# Antibody substitutions at the surface of a bacterial carrier domain

The binder, an antibody Fv, covers an acidic helix end, the following loop and neighbouring hydrophobic residues on a bacterial carrier domain-containing protein.

Target sequence: MSQTSTQPIDVTTLRDWLTGRIAEFTERPPAEIAADKPLGEYGVDSVSALTVCAEIEDHFDITVEPTLLWDHPTIDAIAEALVDEVNAR

Starting design: VH: QVQLVQSGAEVKKPGASVKVSCKASGYTFSSGLINWVRQAPGQGLEWMGWITPYDGFTNYAQKVQGRVTMTADTSTSTAYMDLRSLRSDDTAVYYCARRALDPSIKGMDVWGQGTTVTVSS VL: DIVMTQTPLSLSVTPGQPASISCKSSQSLLDSKGNNQLYWYLQKPGQPPQLLIYKASNRFSGVPDRFSGSGSGTDFTLKISRVEAEDVGIYYCMQRLHQPRTFGQGTKVEIK

In silico complex, binder last:
Amino acid sequence: MSQTSTQPIDVTTLRDWLTGRIAEFTERPPAEIAADKPLGEYGVDSVSALTVCAEIEDHFDITVEPTLLWDHPTIDAIAEALVDEVNAR
Amino acid sequence: QVQLVQSGAEVKKPGASVKVSCKASGYTFSSGLINWVRQAPGQGLEWMGWITPYDGFTNYAQKVQGRVTMTADTSTSTAYMDLRSLRSDDTAVYYCARRALDPSIKGMDVWGQGTTVTVSS
Amino acid sequence: DIVMTQTPLSLSVTPGQPASISCKSSQSLLDSKGNNQLYWYLQKPGQPPQLLIYKASNRFSGVPDRFSGSGSGTDFTLKISRVEAEDVGIYYCMQRLHQPRTFGQGTKVEIK
Repeated sequence: MSQTSTQPIDVTTLRDWLTGRIAEFTERPPAEIAADKPLGEYGVDSVSALTVCAEIEDHFDITVEPTLLWDHPTIDAIAEALVDEVNAR
Repeated sequence: QVQLVQSGAEVKKPGASVKVSCKASGYTFSSGLINWVRQAPGQGLEWMGWITPYDGFTNYAQKVQGRVTMTADTSTSTAYMDLRSLRSDDTAVYYCARRALDPSIKGMDVWGQGTTVTVSS
Repeated sequence: DIVMTQTPLSLSVTPGQPASISCKSSQSLLDSKGNNQLYWYLQKPGQPPQLLIYKASNRFSGVPDRFSGSGSGTDFTLKISRVEAEDVGIYYCMQRLHQPRTFGQGTKVEIK
């Protein structure tokens, strides 16, 4: 089932997308992924964080700081940090 | 051999819709972001948006926001661009173009042959 | 929107002579990783565009070494060291730093 997004993309859509990617990356059900829990608690280390950044860059066709997950360690924080960049402003 | 093959030319009246198809072959379609770019007669290139075929996520240029829907069908390796409420200034050649799979490049490395859409009363 | 301005809009070149095309952006195209998100495309007569240069200075696969890109920030140049008949067409610069992606107006290169 493809997801169609409209512009502007809201923070909730970004949270849902990120939750799905983290669930897949960590091999957990999405229901076990809390948007306010630090990703390090799911086993996302610094090497894994770069992989997550690459997925964000590929999916949204943007460039993100390599320190993104250091600066914003939860799905909530990442989504809020990226919403303007994803919307091309 | 990587290839994007688009549907044929269309002639439409103002107010109608057009749906252009873009069939990919020679690579894993779900991994390649598809851009749509148009070119009005005698004019330059205008980016319209892109779609990530993997899950159908889209980003549209503000100029066409609300009138365009881009979709992808991974089972047929085909991307679609549906433009509604056509106006005469939508007359253009419409291209699909893949973003290079190599993440160090990110340019549009493979282009379809173009689909001419003419909107006239 | 980032405005991309190309000069000249038209060039007429004797075969074997150099050509130079300028592209200026209304904002810096340098991203946080130090890459200039500036791309050059050639549209030959009757064909779709083709990628020539990515990230300001890198030749795409199969592009002859007579093509070179340079520049940073807001000022970019495409050079053709020796123009050949097959180089005829319209050259576009494009930025992908911000949405919407925007192109220059194009520079038509002809052989005289």

Numbering is sequential along each chain, and residues without a VH or VL label belong to the target. Initially, basic binder side chains meet E57, D58 and D61, while CDR-H2 covers I9, H59 and F60. All structures are predicted, and every effect comes from comparing computed interfaces rather than from measurement.

## 1. VH K106S and VL Q37E

VH K106 in CDR-H3 forms a salt bridge with D58, and VL Q37 in CDR-L1 grazes T63. With serine and glutamate in their places, predicted affinity decreases sharply, and no reliable complex emerges. Losing a positive charge and adding a negative one probably suits this acidic surface poorly.

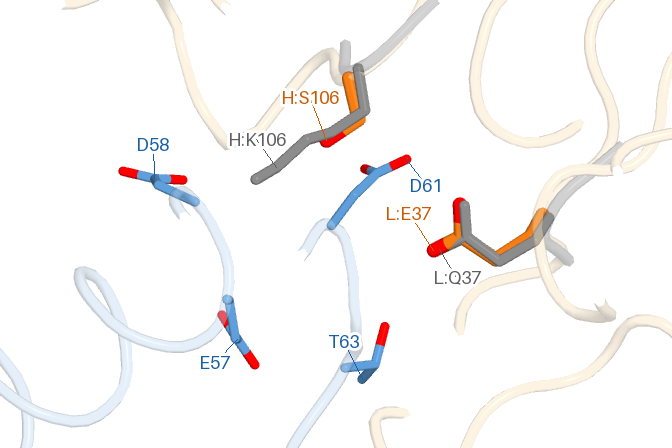
VH K106S and VL Q37E near E57, D58, D61 and T63, with old side chains gray, new ones orange and target residues blue. Dashes in these pictures mark polar contacts in a single prediction; only those that persist from model to model count as bonds in the text.

## 2. VL D31Y and K33N

Both original CDR-L1 residues rest against T63, and VL K33 also pairs with E57. The substitutions are predicted to diminish binding greatly, leaving the Fv's placement uncertain. Neutral asparagine cannot keep the salt bridge, and tyrosine may crowd the loop.

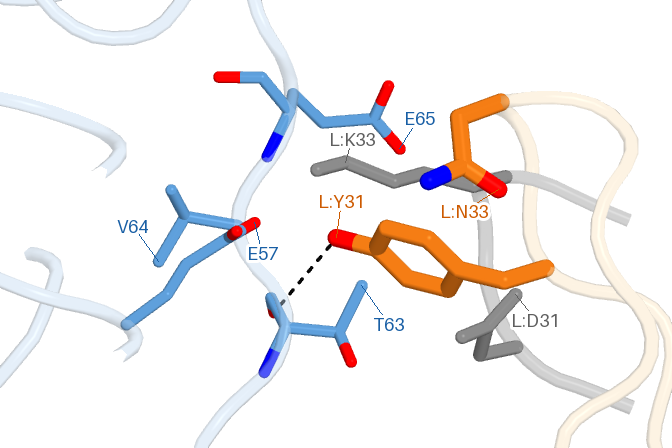
VL D31Y and K33N beside target E57, T63 and E65.

## 3. VH F57T and K106R, VL Q37N

VH F57 in CDR-H2 covers I9, H59 and F60, VH K106 pairs with D58, and VL Q37 brushes T63. Predicted affinity decreases steeply, with no dependable pose. Threonine may be too small and polar for the hydrophobic patch, although its effect is not isolated.

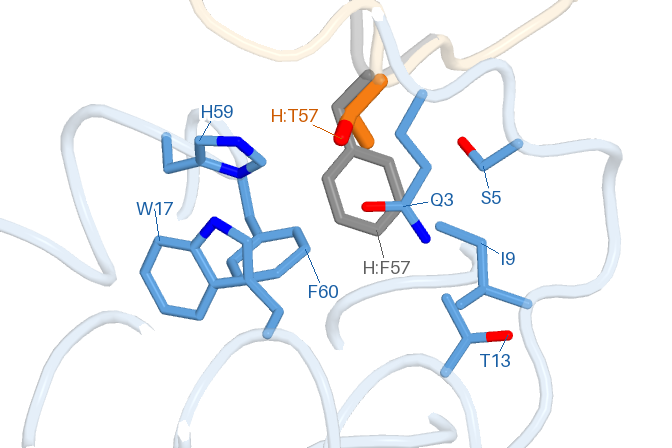
VH F57T overlaid on the earlier pose, near I9, H59 and F60.

## 4. VH T52V and F57M

In CDR-H2, VH T52 touches H59, and VH F57 lies against I9, H59 and F60. Predicted affinity increases, making this the best design so far. Valine keeps the H59 contact, methionine adds T13 to phenylalanine's partners, and VL S32 now meets E65. A flexible nonpolar chain may follow the patch more closely, but either substitution could be responsible.

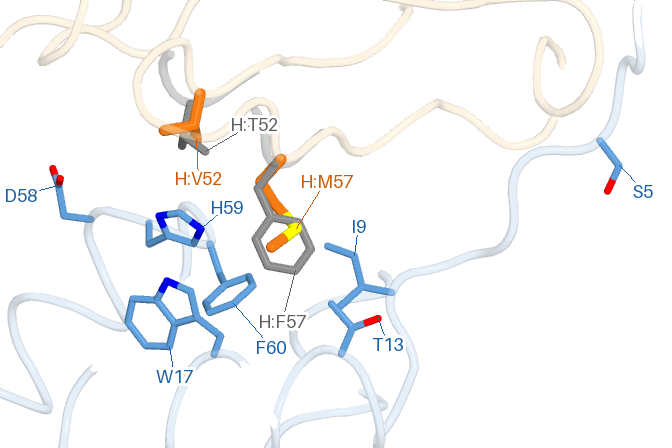
VH T52V and F57M with target I9, T13, H59 and F60.

## 5. VL Q99Y

VL Q99 in CDR-L3 sits against A88, near the target's C-terminus. Tyrosine here is predicted to diminish binding strongly relative to design 4. No trustworthy pose results, so contacts cannot explain the loss.

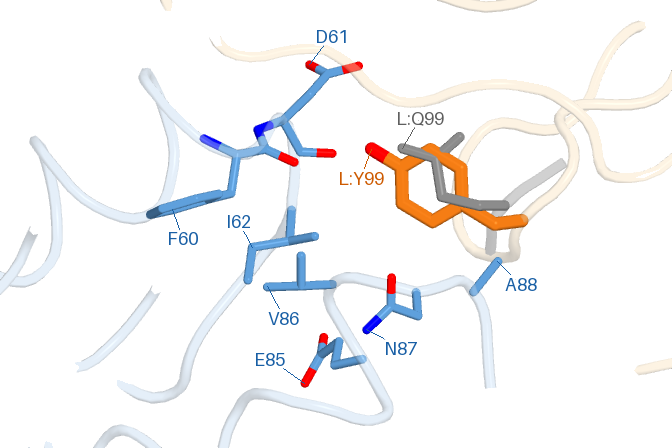
VL Q99Y overlaid on the earlier pose, near F60, D61 and A88.

## 6. VH K106R and VL Q99Y

Arginine replaces the lysine paired with D58, and tyrosine replaces the glutamine against A88. Predicted affinity decreases markedly, and the complex is poorly defined. Arginine preserves the charge but does not offset the tyrosine substitution in this background.

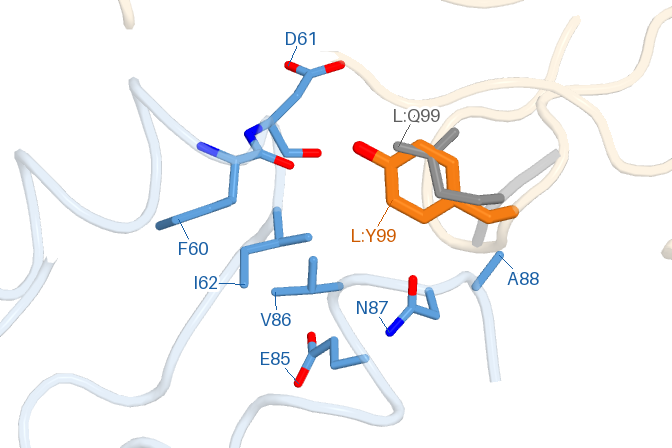
VL Q99Y superimposed on the earlier pose, beside D61, V86 and A88.

## 7. VH D55R

VH D55 in CDR-H2 hydrogen-bonds to H59. Reversing its charge brings a large decrease in predicted affinity, without a credible pose. Arginine probably cannot reproduce that short polar contact, even though the target is acidic overall.

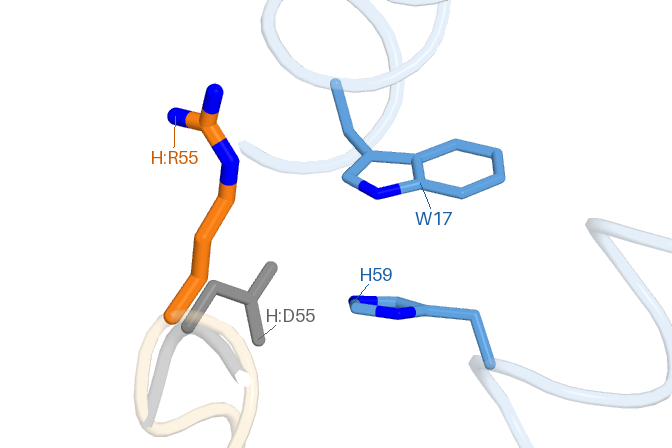
VH D55R overlaid on the earlier pose, near W17 and H59.

## 8. VH M57L and VL Q99Y

VH M57 spans I9, T13, H59 and F60, while VL Q99 touches A88. This pair of substitutions is predicted to diminish binding severely, with no settled interface. Because the tyrosine alone does likewise, little can be inferred about branched leucine.

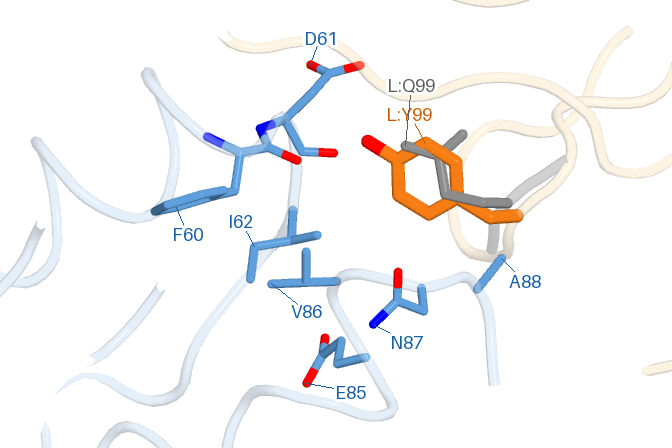
VL Q99Y placed on the earlier pose, with I62, V86 and A88.

## 9. VH K106P

Proline replaces the CDR-H3 lysine that pairs with D58. Predicted affinity decreases sharply, and the Fv cannot be placed reliably. Proline removes the charge and restricts the backbone, either of which may disrupt the loop's fit.

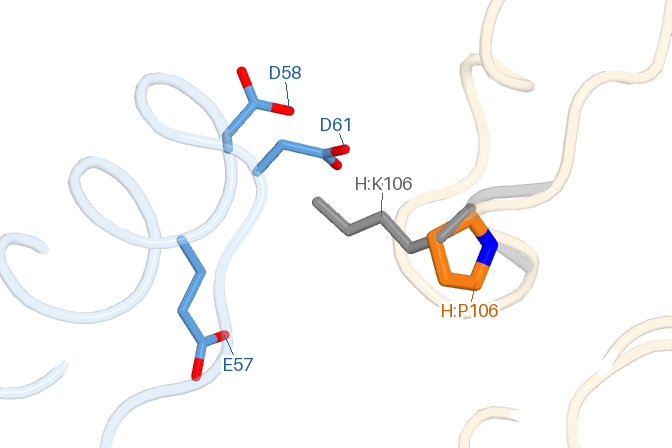
VH K106P overlaid on the earlier pose, near E57, D58 and D61.

## 10. VH L33W and R99Y, VL R101N

All three original residues converge on D61: VH L33 in CDR-H1 touches it, and both arginines form salt bridges with it. VH R99 also engages D58. Predicted affinity decreases greatly, with no clear pose, so design 4 remains the best design so far. Lost charge pairing and added aromatic bulk are both plausible causes.

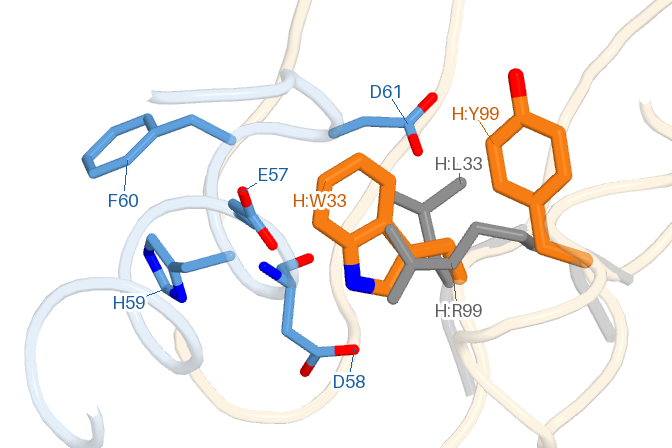
VH L33W and R99Y overlaid on the earlier pose, around target D58 and D61.

## 11. VH P103K and K106R, VL Q99Y

VH P103 in CDR-H3 has no stable target contact, VH K106 pairs with D58, and VL Q99 touches A88. Together the substitutions are predicted to boost binding, and all three are carried forward.

VH K103 lies against D58, and VH R106 keeps the salt bridge. VL Y99 hydrogen-bonds to the backbone of F60 and D61 and contacts V86, N87 and A88. Elsewhere, VH N59 reaches I9, VH Q65 meets Q7, and VL R96 bonds to the D61 backbone. Only VH P103K separates this design from design 6, so it makes the difference in this background, perhaps by adding charge or freeing the loop.

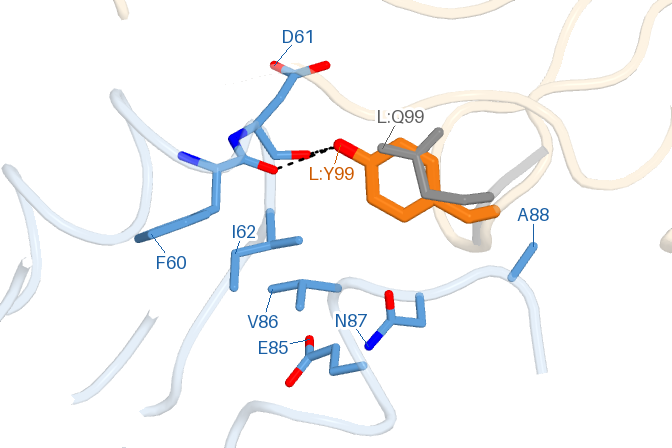
VL Q99Y among F60, D61, V86, N87 and A88.

## 12. VH T58I and VL S32D

VH T58 in CDR-H2 skims T4, S5 and I9, while VL S32 in CDR-L1 contacts E65. Against design 11, predicted affinity decreases substantially. Isoleucine touches Q7, VH N59 loses I9, and the aspartate sits close to E65. Charge repulsion and disturbed packing may both contribute.

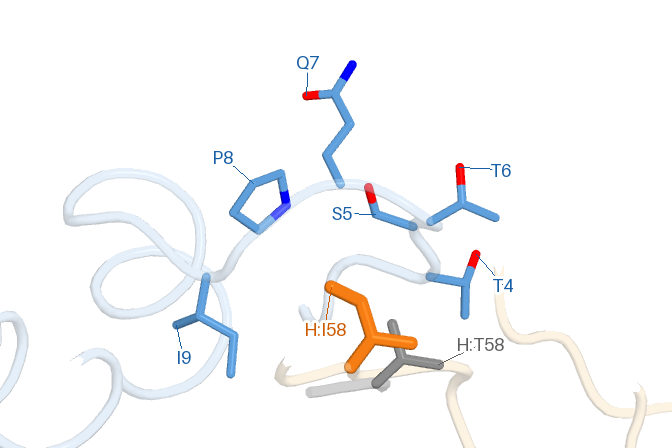
VH T58I beside T4, S5, Q7 and I9.

## 13. VH Y54E

VH Y54 in CDR-H2 makes no persistent target contact. With glutamate there, predicted affinity increases, giving a new best design so far. Glutamate also lacks a steady partner, so direct contacts do not explain the gain.

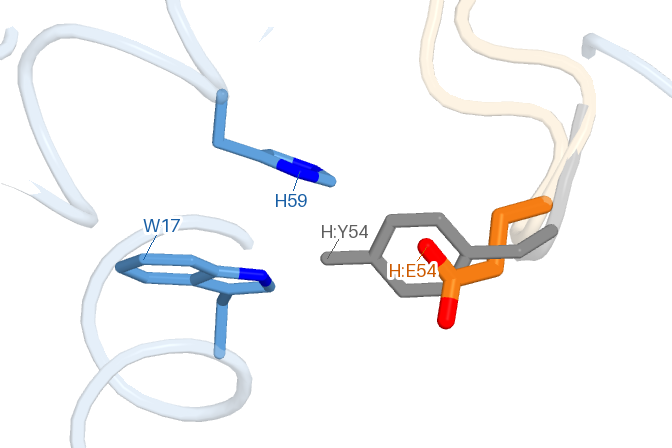
VH Y54E shown with W17 and H59.

## 14. VH R99G

VH R99 in CDR-H3 forms salt bridges with D58 and D61 and hydrogen-bonds to the D58 backbone. Glycine is predicted to diminish binding drastically relative to design 13, and no convincing complex forms. This single change suggests that the arginine anchors the acidic site, though added loop flexibility may also matter.

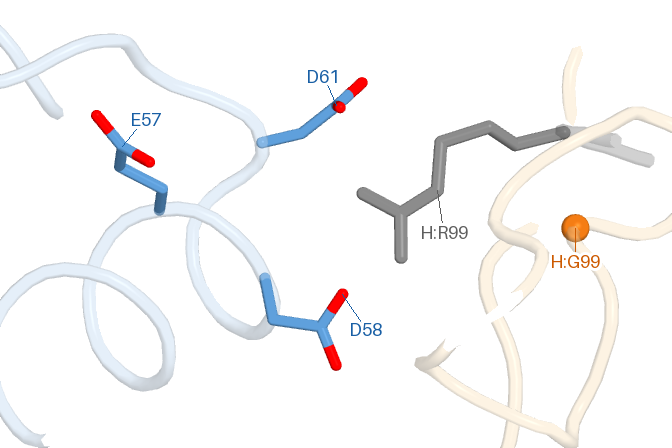
VH R99G near E57, D58 and D61.

## 15. VH V52Y and G56L

In CDR-H2, VH V52 rests on H59, whereas VH G56 has no lasting target contact. Enlarging both produces a steep decrease in predicted affinity and an uncertain pose. Tyrosine may crowd H59, or the turn may need glycine's backbone freedom.

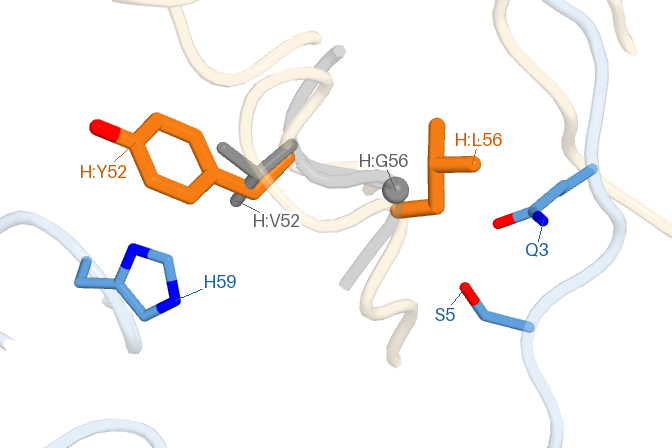
VH V52Y and G56L with target Q3, S5 and H59.

## 16. VL Y99L and P100Q

VL Y99 bonds to the backbone of F60 and D61 and now contacts I62 and V86; VL P100 grazes A88. Predicted affinity decreases strongly, leaving the interface unresolved. Leucine lacks tyrosine's hydrogen-bonding hydroxyl, and removing proline may loosen CDR-L3.

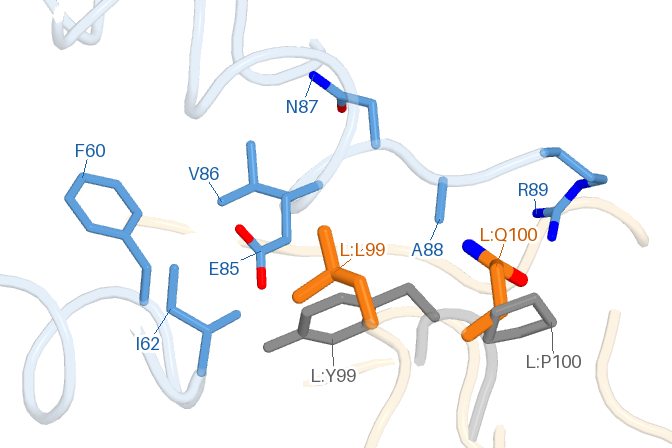
VL Y99L and P100Q overlaid on the earlier pose, near target F60, I62, V86 and A88.

## 17. VH L33I, R99Y and R106K

VH L33 touches D61, VH R99 bridges D58 and D61, and VH R106 pairs with D58. The combination is predicted to diminish binding greatly, without a reliable pose. Losing VH R99 is the likeliest cause given design 14, although the two conservative changes may contribute.

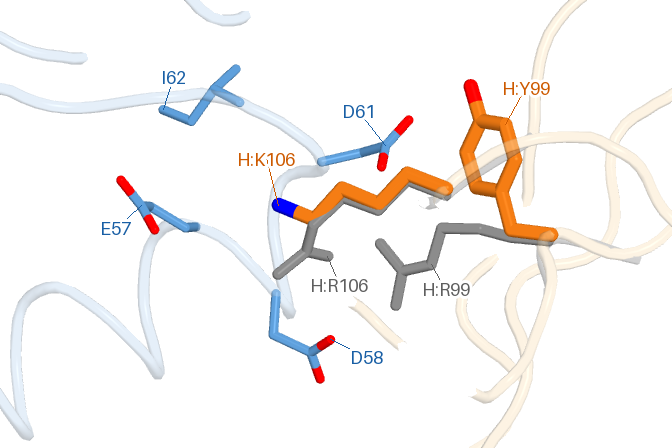
VH R99Y and R106K overlaid on the earlier pose, beside target D58 and D61.

## 18. VL R96S and Y99V

In CDR-L3, VL R96 engages the side chain and backbone of D61, while VL Y99 bonds to the F60 and D61 backbone and touches I62 and V86. Predicted affinity decreases sharply, and no well-defined complex remains. The shorter replacements probably cannot sustain this polar network.

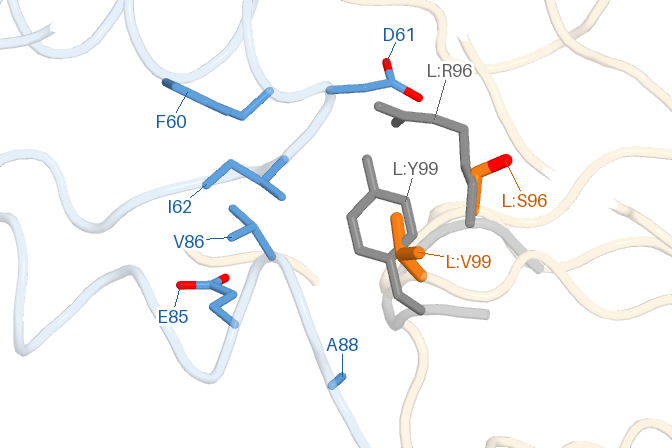
VL R96S and Y99V overlaid on the earlier pose, near target F60, D61 and V86.

## The best design and what the target favors

Design 13 is the best overall, carrying VH T52V, Y54E, F57M, P103K and K106R with VL Q99Y. Its predicted affinity is far above that of the starting design, and its interface is modelled with moderate confidence.

Final design: VH: QVQLVQSGAEVKKPGASVKVSCKASGYTFSSGLINWVRQAPGQGLEWMGWIVPEDGMTNYAQKVQGRVTMTADTSTSTAYMDLRSLRSDDTAVYYCARRALDKSIRGMDVWGQGTTVTVSS VL: DIVMTQTPLSLSVTPGQPASISCKSSQSLLDSKGNNQLYWYLQKPGQPPQLLIYKASNRFSGVPDRFSGSGSGTDFTLKISRVEAEDVGIYYCMQRLHYPRTFGQGTKVEIK

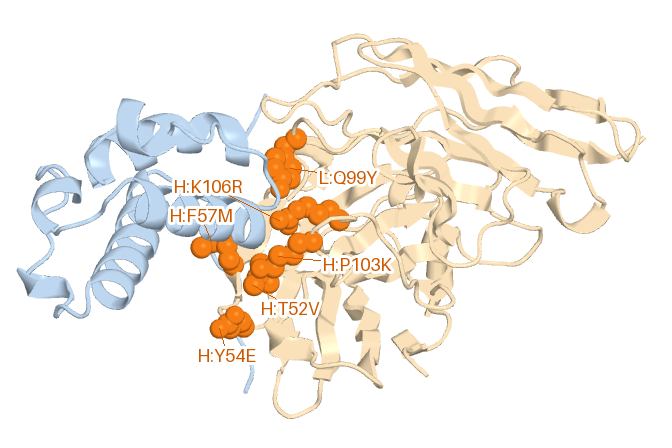
The final complex, with the target pale blue, the binder pale orange and side chains that differ from the start as orange spheres.

The predictions favor positive side chains placed precisely around the acidic helix end and loop: VH R99 and VH R106 at D58, VH R99, VL R96 and VL R101 at D61, and VL K33 at E57. Beside these, they favor nonpolar packing, with VH W50 on F60 and D61, compact VH V52 on H59, and flexible VH M57 across I9, T13, W17, H59 and F60. VL Y99 adds backbone hydrogen bonds, but is favored only in designs that also carry VH K103 and VH R106.

Positive charge is not preferred everywhere, since CDR-H2 fares better with acidic VH D55 at H59 and with VH E54. The predictions argue against removing the salt-bridging residues. More tentatively, because the evidence comes from combined substitutions, they also disfavor an acid next to E65 and extra bulk at VH positions 33, 52 and 56.